A phenylalanine on a β-strand, with hydrophobic and charged residues around it, marked the site addressed on the target, a DUF4352 domain-containing protein. The binder was a nanobody of 121 residues.

Target sequence: MADGYSGPVRILDTNGILLTVGTVDLTPEEGGSWGGKLRVFDNTGVAGKALRVGLVIPDGPTVTAQLDPHSVDGEFAISEVFGVGPAPF

Starting nanobody sequence: QVQLQESGGGLEQPGGSLRLSCATSGVTLSKYAVGWYRQAPGKQRELVATFLYEDFIKYADFVEGRFTISRDNAKNTVYLQMNGLRPEDTAVYYCHALDWGGFREKPPRYWGQGTQVTVSS

The predicted pose of the binder on its target:
Amino acid sequence: MADGYSGPVRILDTNGILLTVGTVDLTPEEGGSWGGKLRVFDNTGVAGKALRVGLVIPDGPTVTAQLDPHSVDGEFAISEVFGVGPAPF
Amino acid sequence: QVQLQESGGGLEQPGGSLRLSCATSGVTLSKYAVGWYRQAPGKQRELVATFLYEDFIKYADFVEGRFTISRDNAKNTVYLQMNGLRPEDTAVYYCHALDWGGFREKPPRYWGQGTQVTVSS
């Protein structure tokens, strides 16, 4: 059984255009949902914004997630990740 | 052990060019965000350009297309080609590596010793 994904991702807008890259820590949850956290540089197009995005997993699928802003840590912005549809792991 | 060693700094005239090199060891360039920061006297260290993940590159706004970051993975070396130099580019330029090895509160950072770039007015 998959135990999640922690590592780099490319982050796409709803039209498939690359917004930026970041690092995620994604885990499965009960009932088939999934999510976690995303870290990006704080002056990217994703930092501090509530967005619907595509997350491109290396050597894996592209999945949809809702991002909500959470905190800032130095040069990084942290968002909560709420997965949409099946988990990519 | 991570080691970063800069070279290529020097004195230039406005409009001139320099190419900085950062020899790396102990890092895998595909796993680290490797790039360049600079610090002018009395100012805070600021990002110039960096590779983030794979070939994604971030440039600071002040670069305005004048600088180009590149790398040679076979030589474990990252470069900064600096064109159109201005007096405000005068600073110590540092190679910087950021470890993306999983989600951590404070990912490890590594710095080189720095190389001086001086652009005379």

Residues are numbered sequentially along each chain, not by an antibody convention. The target's phenylalanine, Phe41, met both the CDR2 and CDR3 loops of the nanobody. CDR2 also covered target Leu18, Thr20 and Val21, while CDR3 reached target Ser6, Arg39, Glu75 and Phe76. Each candidate was made from, and compared with, the best design so far, called the working design. All structures and binding outcomes were estimated by computation, and none was measured.

The first candidate carried R109S, replacing a CDR3 arginine that formed a salt bridge with target Glu75. Taken alone, this change was predicted to make the nanobody bind less tightly than the working design. The serine could not be placed reliably, but a short, neutral side chain would presumably forfeit the charge pair. Arg109 was retained.

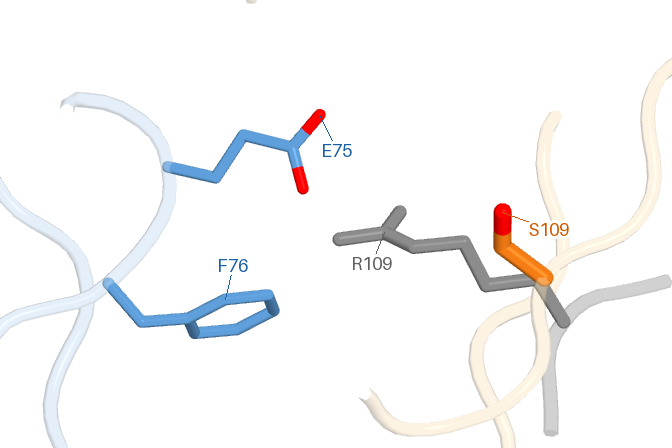
R109S beside target Glu75 and Phe76, with the old side chain in gray, the new one in orange and target residues in blue. The close-ups each come from a single predicted structure, whose polar contacts are dashed; the text counts only contacts that most of the models share.

L98W enlarged a CDR3 leucine that rested on target Phe76. Relative to the working design, it made the nanobody a roughly equivalent binder in the prediction. The tryptophan reached target Phe41 as well as Phe76, while binder Phe103 lost contact with target Val24. Gain and loss may have cancelled, and the leucine stayed.

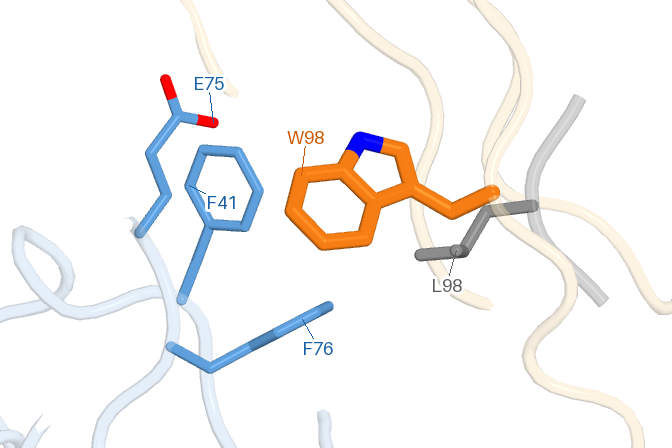
L98W with target Phe41, Glu75 and Phe76.

L52R and F56I were made together in CDR2, where Leu52 lay against target Val21 and Phe41, and Phe56 covered target Leu18, Thr20 and Val21. Introducing them gave far looser predicted binding, and both were discarded. No dependable model of the complex emerged. Putting a charge against hydrophobic residues and removing a broad aromatic ring could each have been costly.

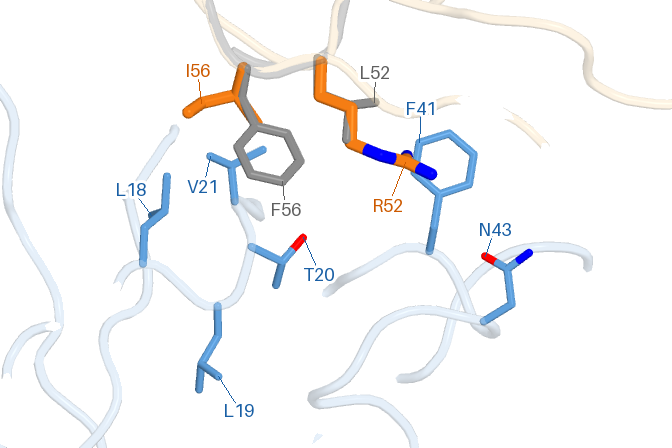
L52R and F56I laid onto the earlier design's pose, near target Leu18, Thr20, Val21 and Phe41.

The next candidate combined F56T with R109G, replacing the same ring over target Leu18, Thr20 and Val21 and the arginine paired with target Glu75. The computed interaction suffered greatly, so the working design stood. The binding geometry was uncertain. Glycine cannot form a salt bridge and threonine offers little hydrophobic surface, so two separate parts of the interface may have weakened at once.

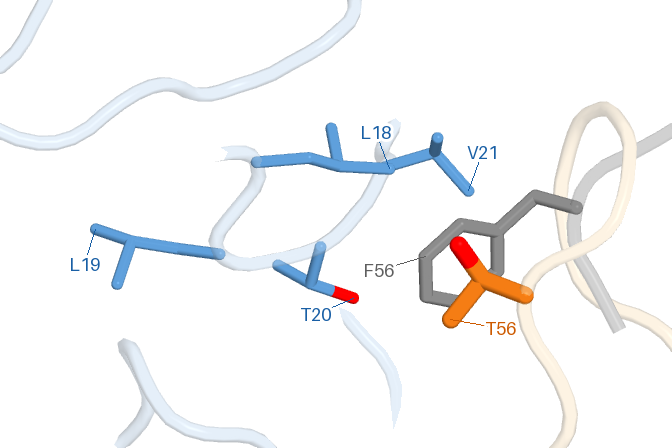
F56T beside target Leu18, Leu19, Thr20 and Val21.

F103W altered a CDR3 phenylalanine that lay among target Thr23, Val24, Asp25, Lys37 and Arg39 and made a backbone hydrogen bond to target Ser6. The variant behaved in the model as an improved binder and became the working design. Tryptophan preserved these contacts and added target Leu38 and Ile78, while binder Lys58 gained contact with target Phe41. The larger indole ring probably filled this part of the site more completely.

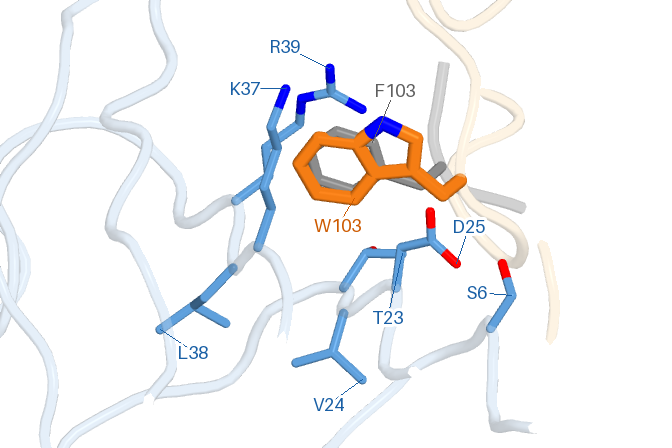
F103W among target Ser6, Thr23, Val24, Asp25, Lys37, Leu38 and Arg39.

S30F and R104G changed a CDR1 serine with no consistent target contact and a CDR3 arginine with a backbone hydrogen bond to target Arg39. The model reported impaired binding, and neither change was kept. Phe30 only grazed target Pro8, and Gly104 retained the backbone bond. However, binder Trp100 and Trp103 lost their backbone hydrogen bonds to target Thr23 and Ser6, respectively, and Trp100 exchanged packing on target Phe76 for Thr23. Glycine may have loosened the loop, although its effect was not isolated.

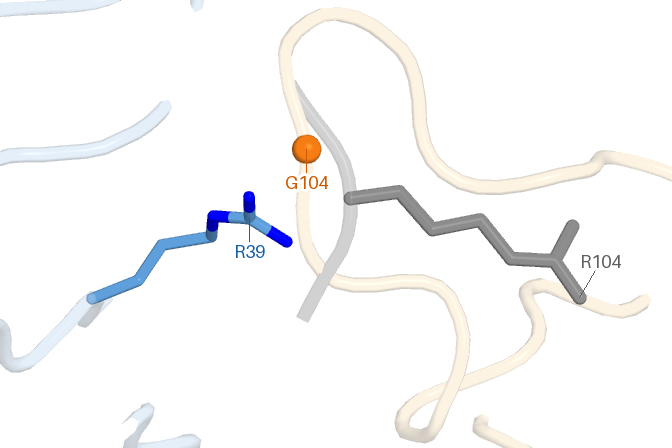
R104G beside target Arg39.

R104K was then paired with P107V. In the working design, Arg104 made its backbone bond to target Arg39, and Pro107, also in CDR3, leaned on the same residue. Taken together, the changes were predicted to tighten binding, and both were carried forward. Lys104 kept the bond, and Val107 touched target Phe76 as well as Arg39. Binder Tyr53 gained contact with target Gly22 and a hydrogen bond to Thr23, and binder Trp100 reached target Arg39. The loops may have settled more closely, though neither change could be credited alone.

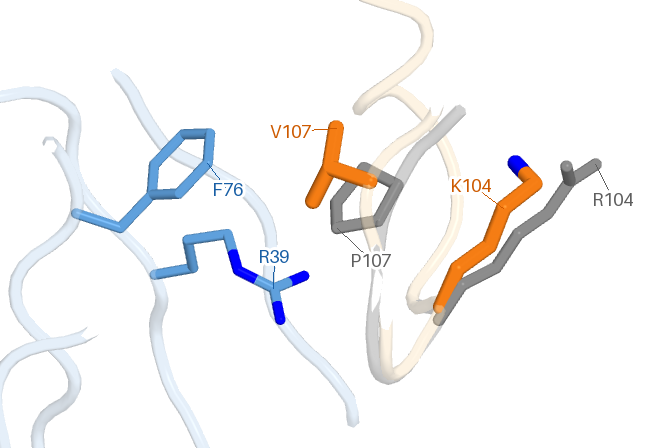
P107V and R104K with target Arg39 and Phe76.

G101L and G102K gave side chains to adjacent CDR3 glycines, the first of which brushed target Gly7, Pro8 and Thr23, and the second target Ser6 and Thr23. Relative to the working design, the pair made the nanobody a better predicted binder and was adopted. The contacts did not explain this: both positions touched the same residues just as lightly, and binder Tyr53 lost its recently gained interactions. Reduced loop flexibility was one possible cause.

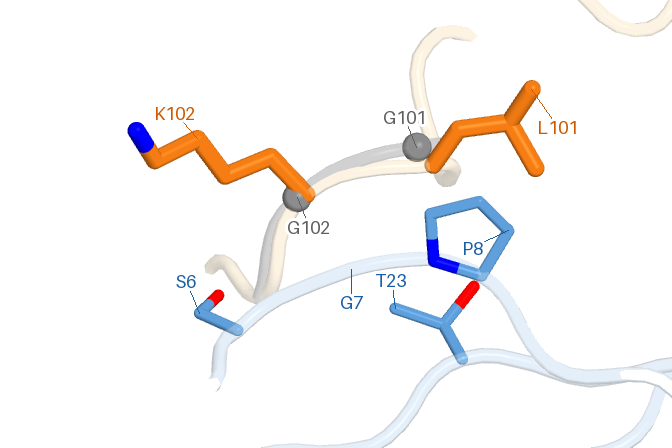
G101L and G102K near target Ser6, Gly7, Pro8 and Thr23.

L52F put an aromatic ring in place of the CDR2 leucine lying against target Val21 and Phe41. Its introduction gave far looser computed binding, and Leu52 was retained. The phenylalanine touched the same pair, but binder Trp100 lost target Arg39 and Val40, while binder Tyr53 picked up target Val9 and Pro58. The bulkier side chain probably disturbed the fit of its neighbours, suggesting that hydrophobicity alone was insufficient here.

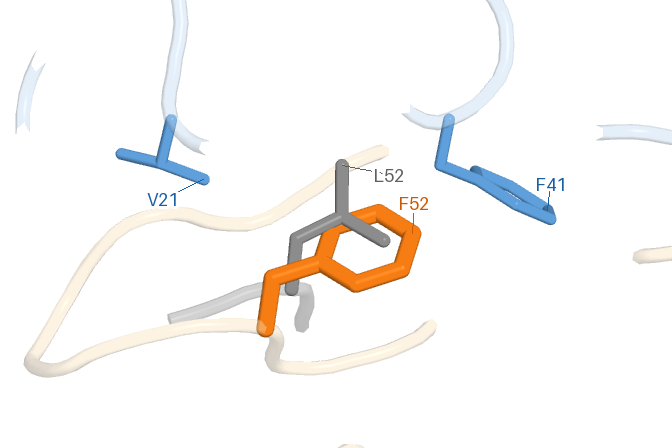
L52F against target Val21 and Phe41.

L98A shortened the leucine that now touched target Phe41 and Phe76, while K104R restored arginine at the position bonded through its backbone to target Arg39. The predicted interaction suffered, and the candidate was set aside. Arg104 kept the bond, but Ala98 scarcely reached Phe76. Binder Tyr37 lost its hold on target Glu75, and binder Trp103 its bond to target Ser6. New contacts, including a hydrogen bond from binder His96 to target Glu75, apparently did not compensate. Lost hydrophobic packing was a plausible cause, although K104R could have contributed.

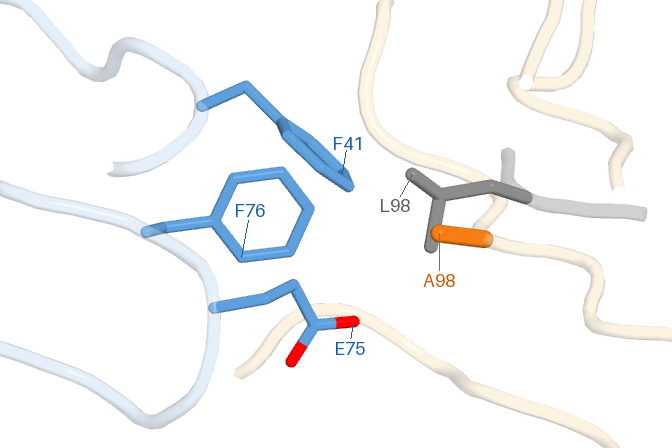
L98A with target Phe41, Glu75 and Phe76.

W100D replaced a CDR3 tryptophan that spread across target Val21, Gly22, Arg39, Val40, Phe41 and Phe76 and made a backbone hydrogen bond to Thr23. In the model, the variant behaved as a severely compromised binder, and it was dropped. Aspartate kept the backbone bond and formed a salt bridge with target Arg39, but the ring's packing disappeared, and binder Leu98 lost target Phe41. A new charge pair seemingly could not repay the loss of so much buried surface.

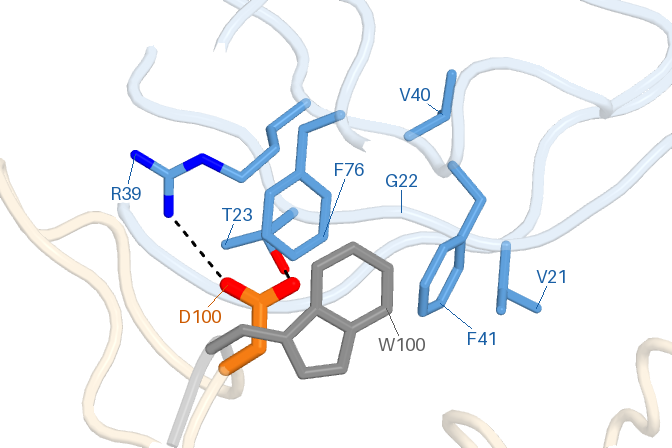
W100D among target Val21, Gly22, Thr23, Arg39, Val40, Phe41 and Phe76.

W100F exchanged the same tryptophan, with the same broad contacts, for a smaller aromatic residue. The model indicated impaired binding, so Trp100 remained. Phenylalanine held the backbone bond and still met target Gly22 and Phe76, but no longer Val21, Arg39, Val40 or Phe41. The penalty was milder than with aspartate, consistent with a smaller ring doing part of the indole's work.

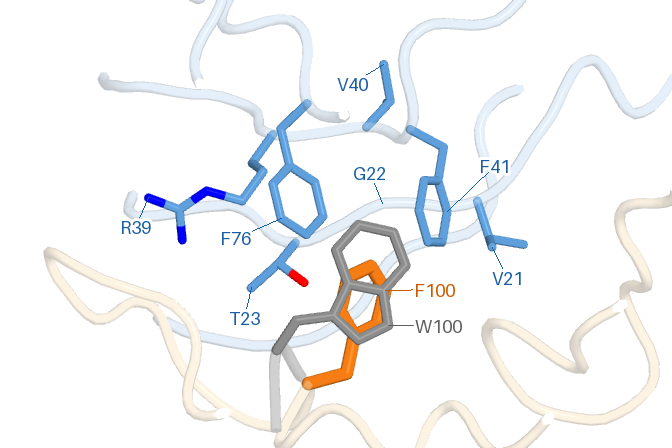
W100F among target Val21, Gly22, Thr23, Arg39, Val40, Phe41 and Phe76.

L101G returned to glycine a leucine that only skimmed target Gly7, Pro8 and Thr23. Taken alone, the reversal was predicted to leave binding about as tight as before, and the working design kept Leu101. Glycine made similarly light contacts, and binder Glu105 gained a salt bridge with target Lys37. The leucine thus appeared dispensable once Lys102 was present, pointing to G102K as the likelier source of the earlier gain.

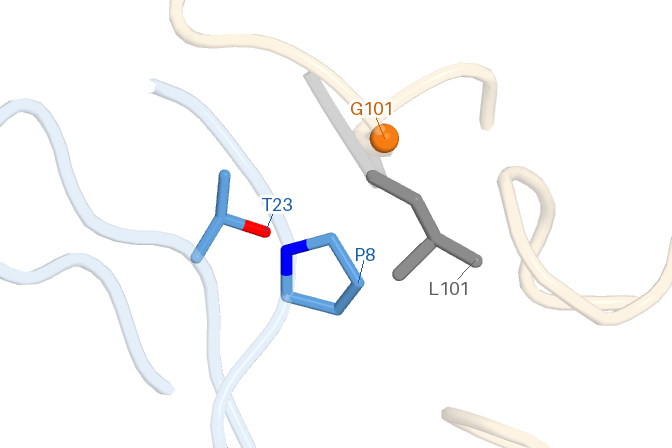
L101G near target Pro8 and Thr23.

W103Y changed the tryptophan that lay among target Thr23, Val24, Asp25, Lys37, Leu38, Arg39 and Ile78. Relative to the working design, it made the nanobody a poorer predicted binder and was not adopted. Tyrosine kept the backbone bond to target Ser6 and most of the packing, but missed Leu38 and Ile78, just as the original phenylalanine had. This agreement supported the inference that tryptophan's extra reach mattered.

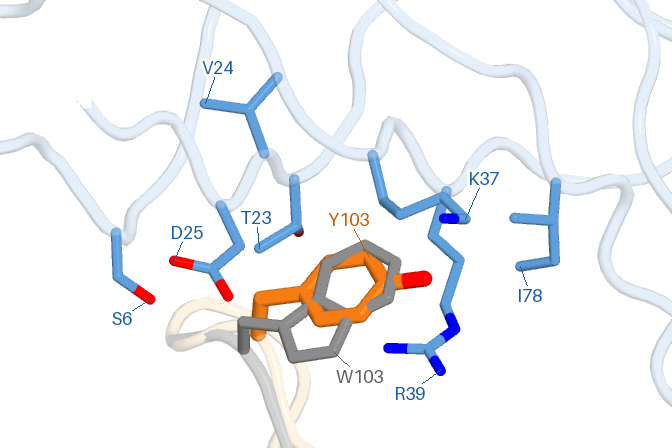
W103Y with target Ser6, Thr23, Val24, Asp25, Lys37, Arg39 and Ile78.

L101I and V107M altered the leucine that skimmed target Gly7, Pro8 and Thr23 and the valine that rested on target Arg39 and Phe76. Introducing both gave looser modelled binding, and neither was kept. Ile101 settled against target Pro8 and Met107 retained the valine's partners, but binder Leu98 lost target Phe41. The longer methionine may have crowded its neighbours, or the β-branched isoleucine may have strained the loop.

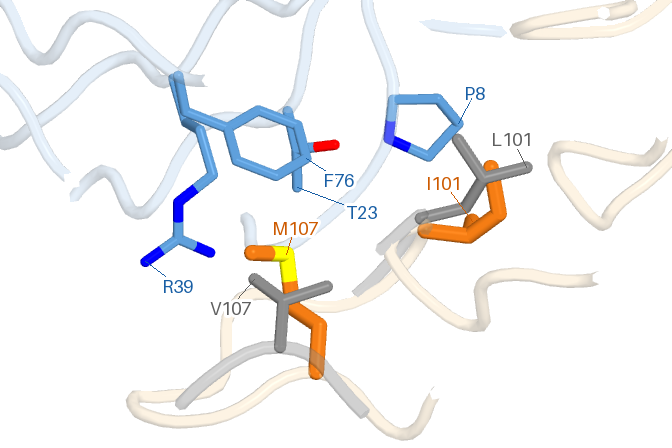
V107M and L101I with target Pro8, Thr23, Arg39 and Phe76.

L52W and R109Y replaced the leucine on target Val21 and Phe41 and the arginine paired with target Glu75. The predicted interaction suffered heavily, leaving the working design unchanged. The complex could not be modelled with confidence. Excess bulk at binder position 52 and loss of charge at 109 would both fit the earlier single changes, but their shares could not be separated.

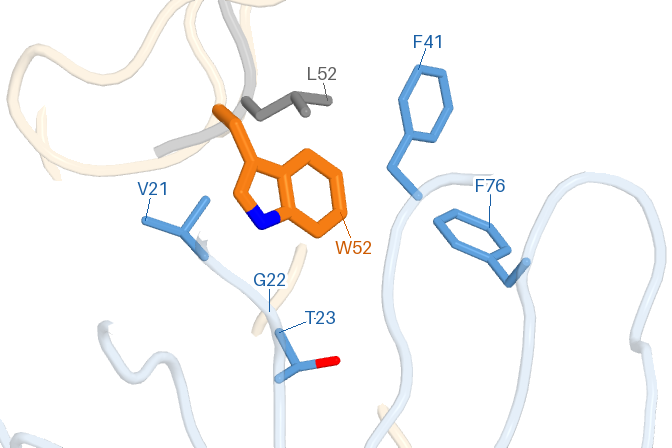
L52W near target Val21, Gly22, Thr23, Phe41 and Phe76.

The best design overall therefore carried G101L, G102K, F103W, R104K and P107V, all in CDR3, and was predicted to bind far better than the starting nanobody.

Final nanobody sequence: QVQLQESGGGLEQPGGSLRLSCATSGVTLSKYAVGWYRQAPGKQRELVATFLYEDFIKYADFVEGRFTISRDNAKNTVYLQMNGLRPEDTAVYYCHALDWLKWKEKVPRYWGQGTQVTVSS

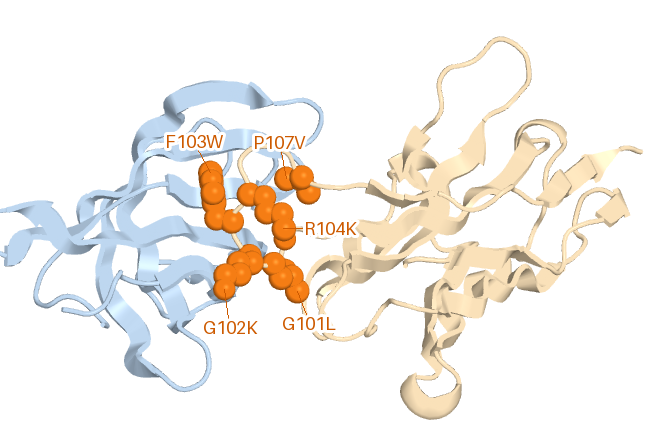
The final complex, with the target in pale blue, the binder in pale orange and the side chains that differ from the start as orange spheres.

The predictions for this target favored tryptophan at binder positions 100 and 103, one spanning the surface around target Phe41 and the other reaching target Leu38 and Ile78. They also favored a compact leucine at 52 against target Val21 and Phe41, and an arginine at 109 to pair with target Glu75. Binder position 98 accepted either leucine or tryptophan over the target's Phe41 and Phe76, and 101 tolerated leucine or glycine. Support for binder Phe56, Lys102, Lys104 and Val107 rested on paired changes and was less certain.

The changes to avoid, by the same predictions, were smaller rings at 100 or 103, an acidic residue at 100, aromatic bulk at 52 and loss of the positive charge at 109. Paired changes also cast doubt on arginine at 52, smaller residues at 56, alanine at 98 and glycine at 104. The preferred side chains were those that matched the local space and charge while leaving the neighbouring interface largely intact.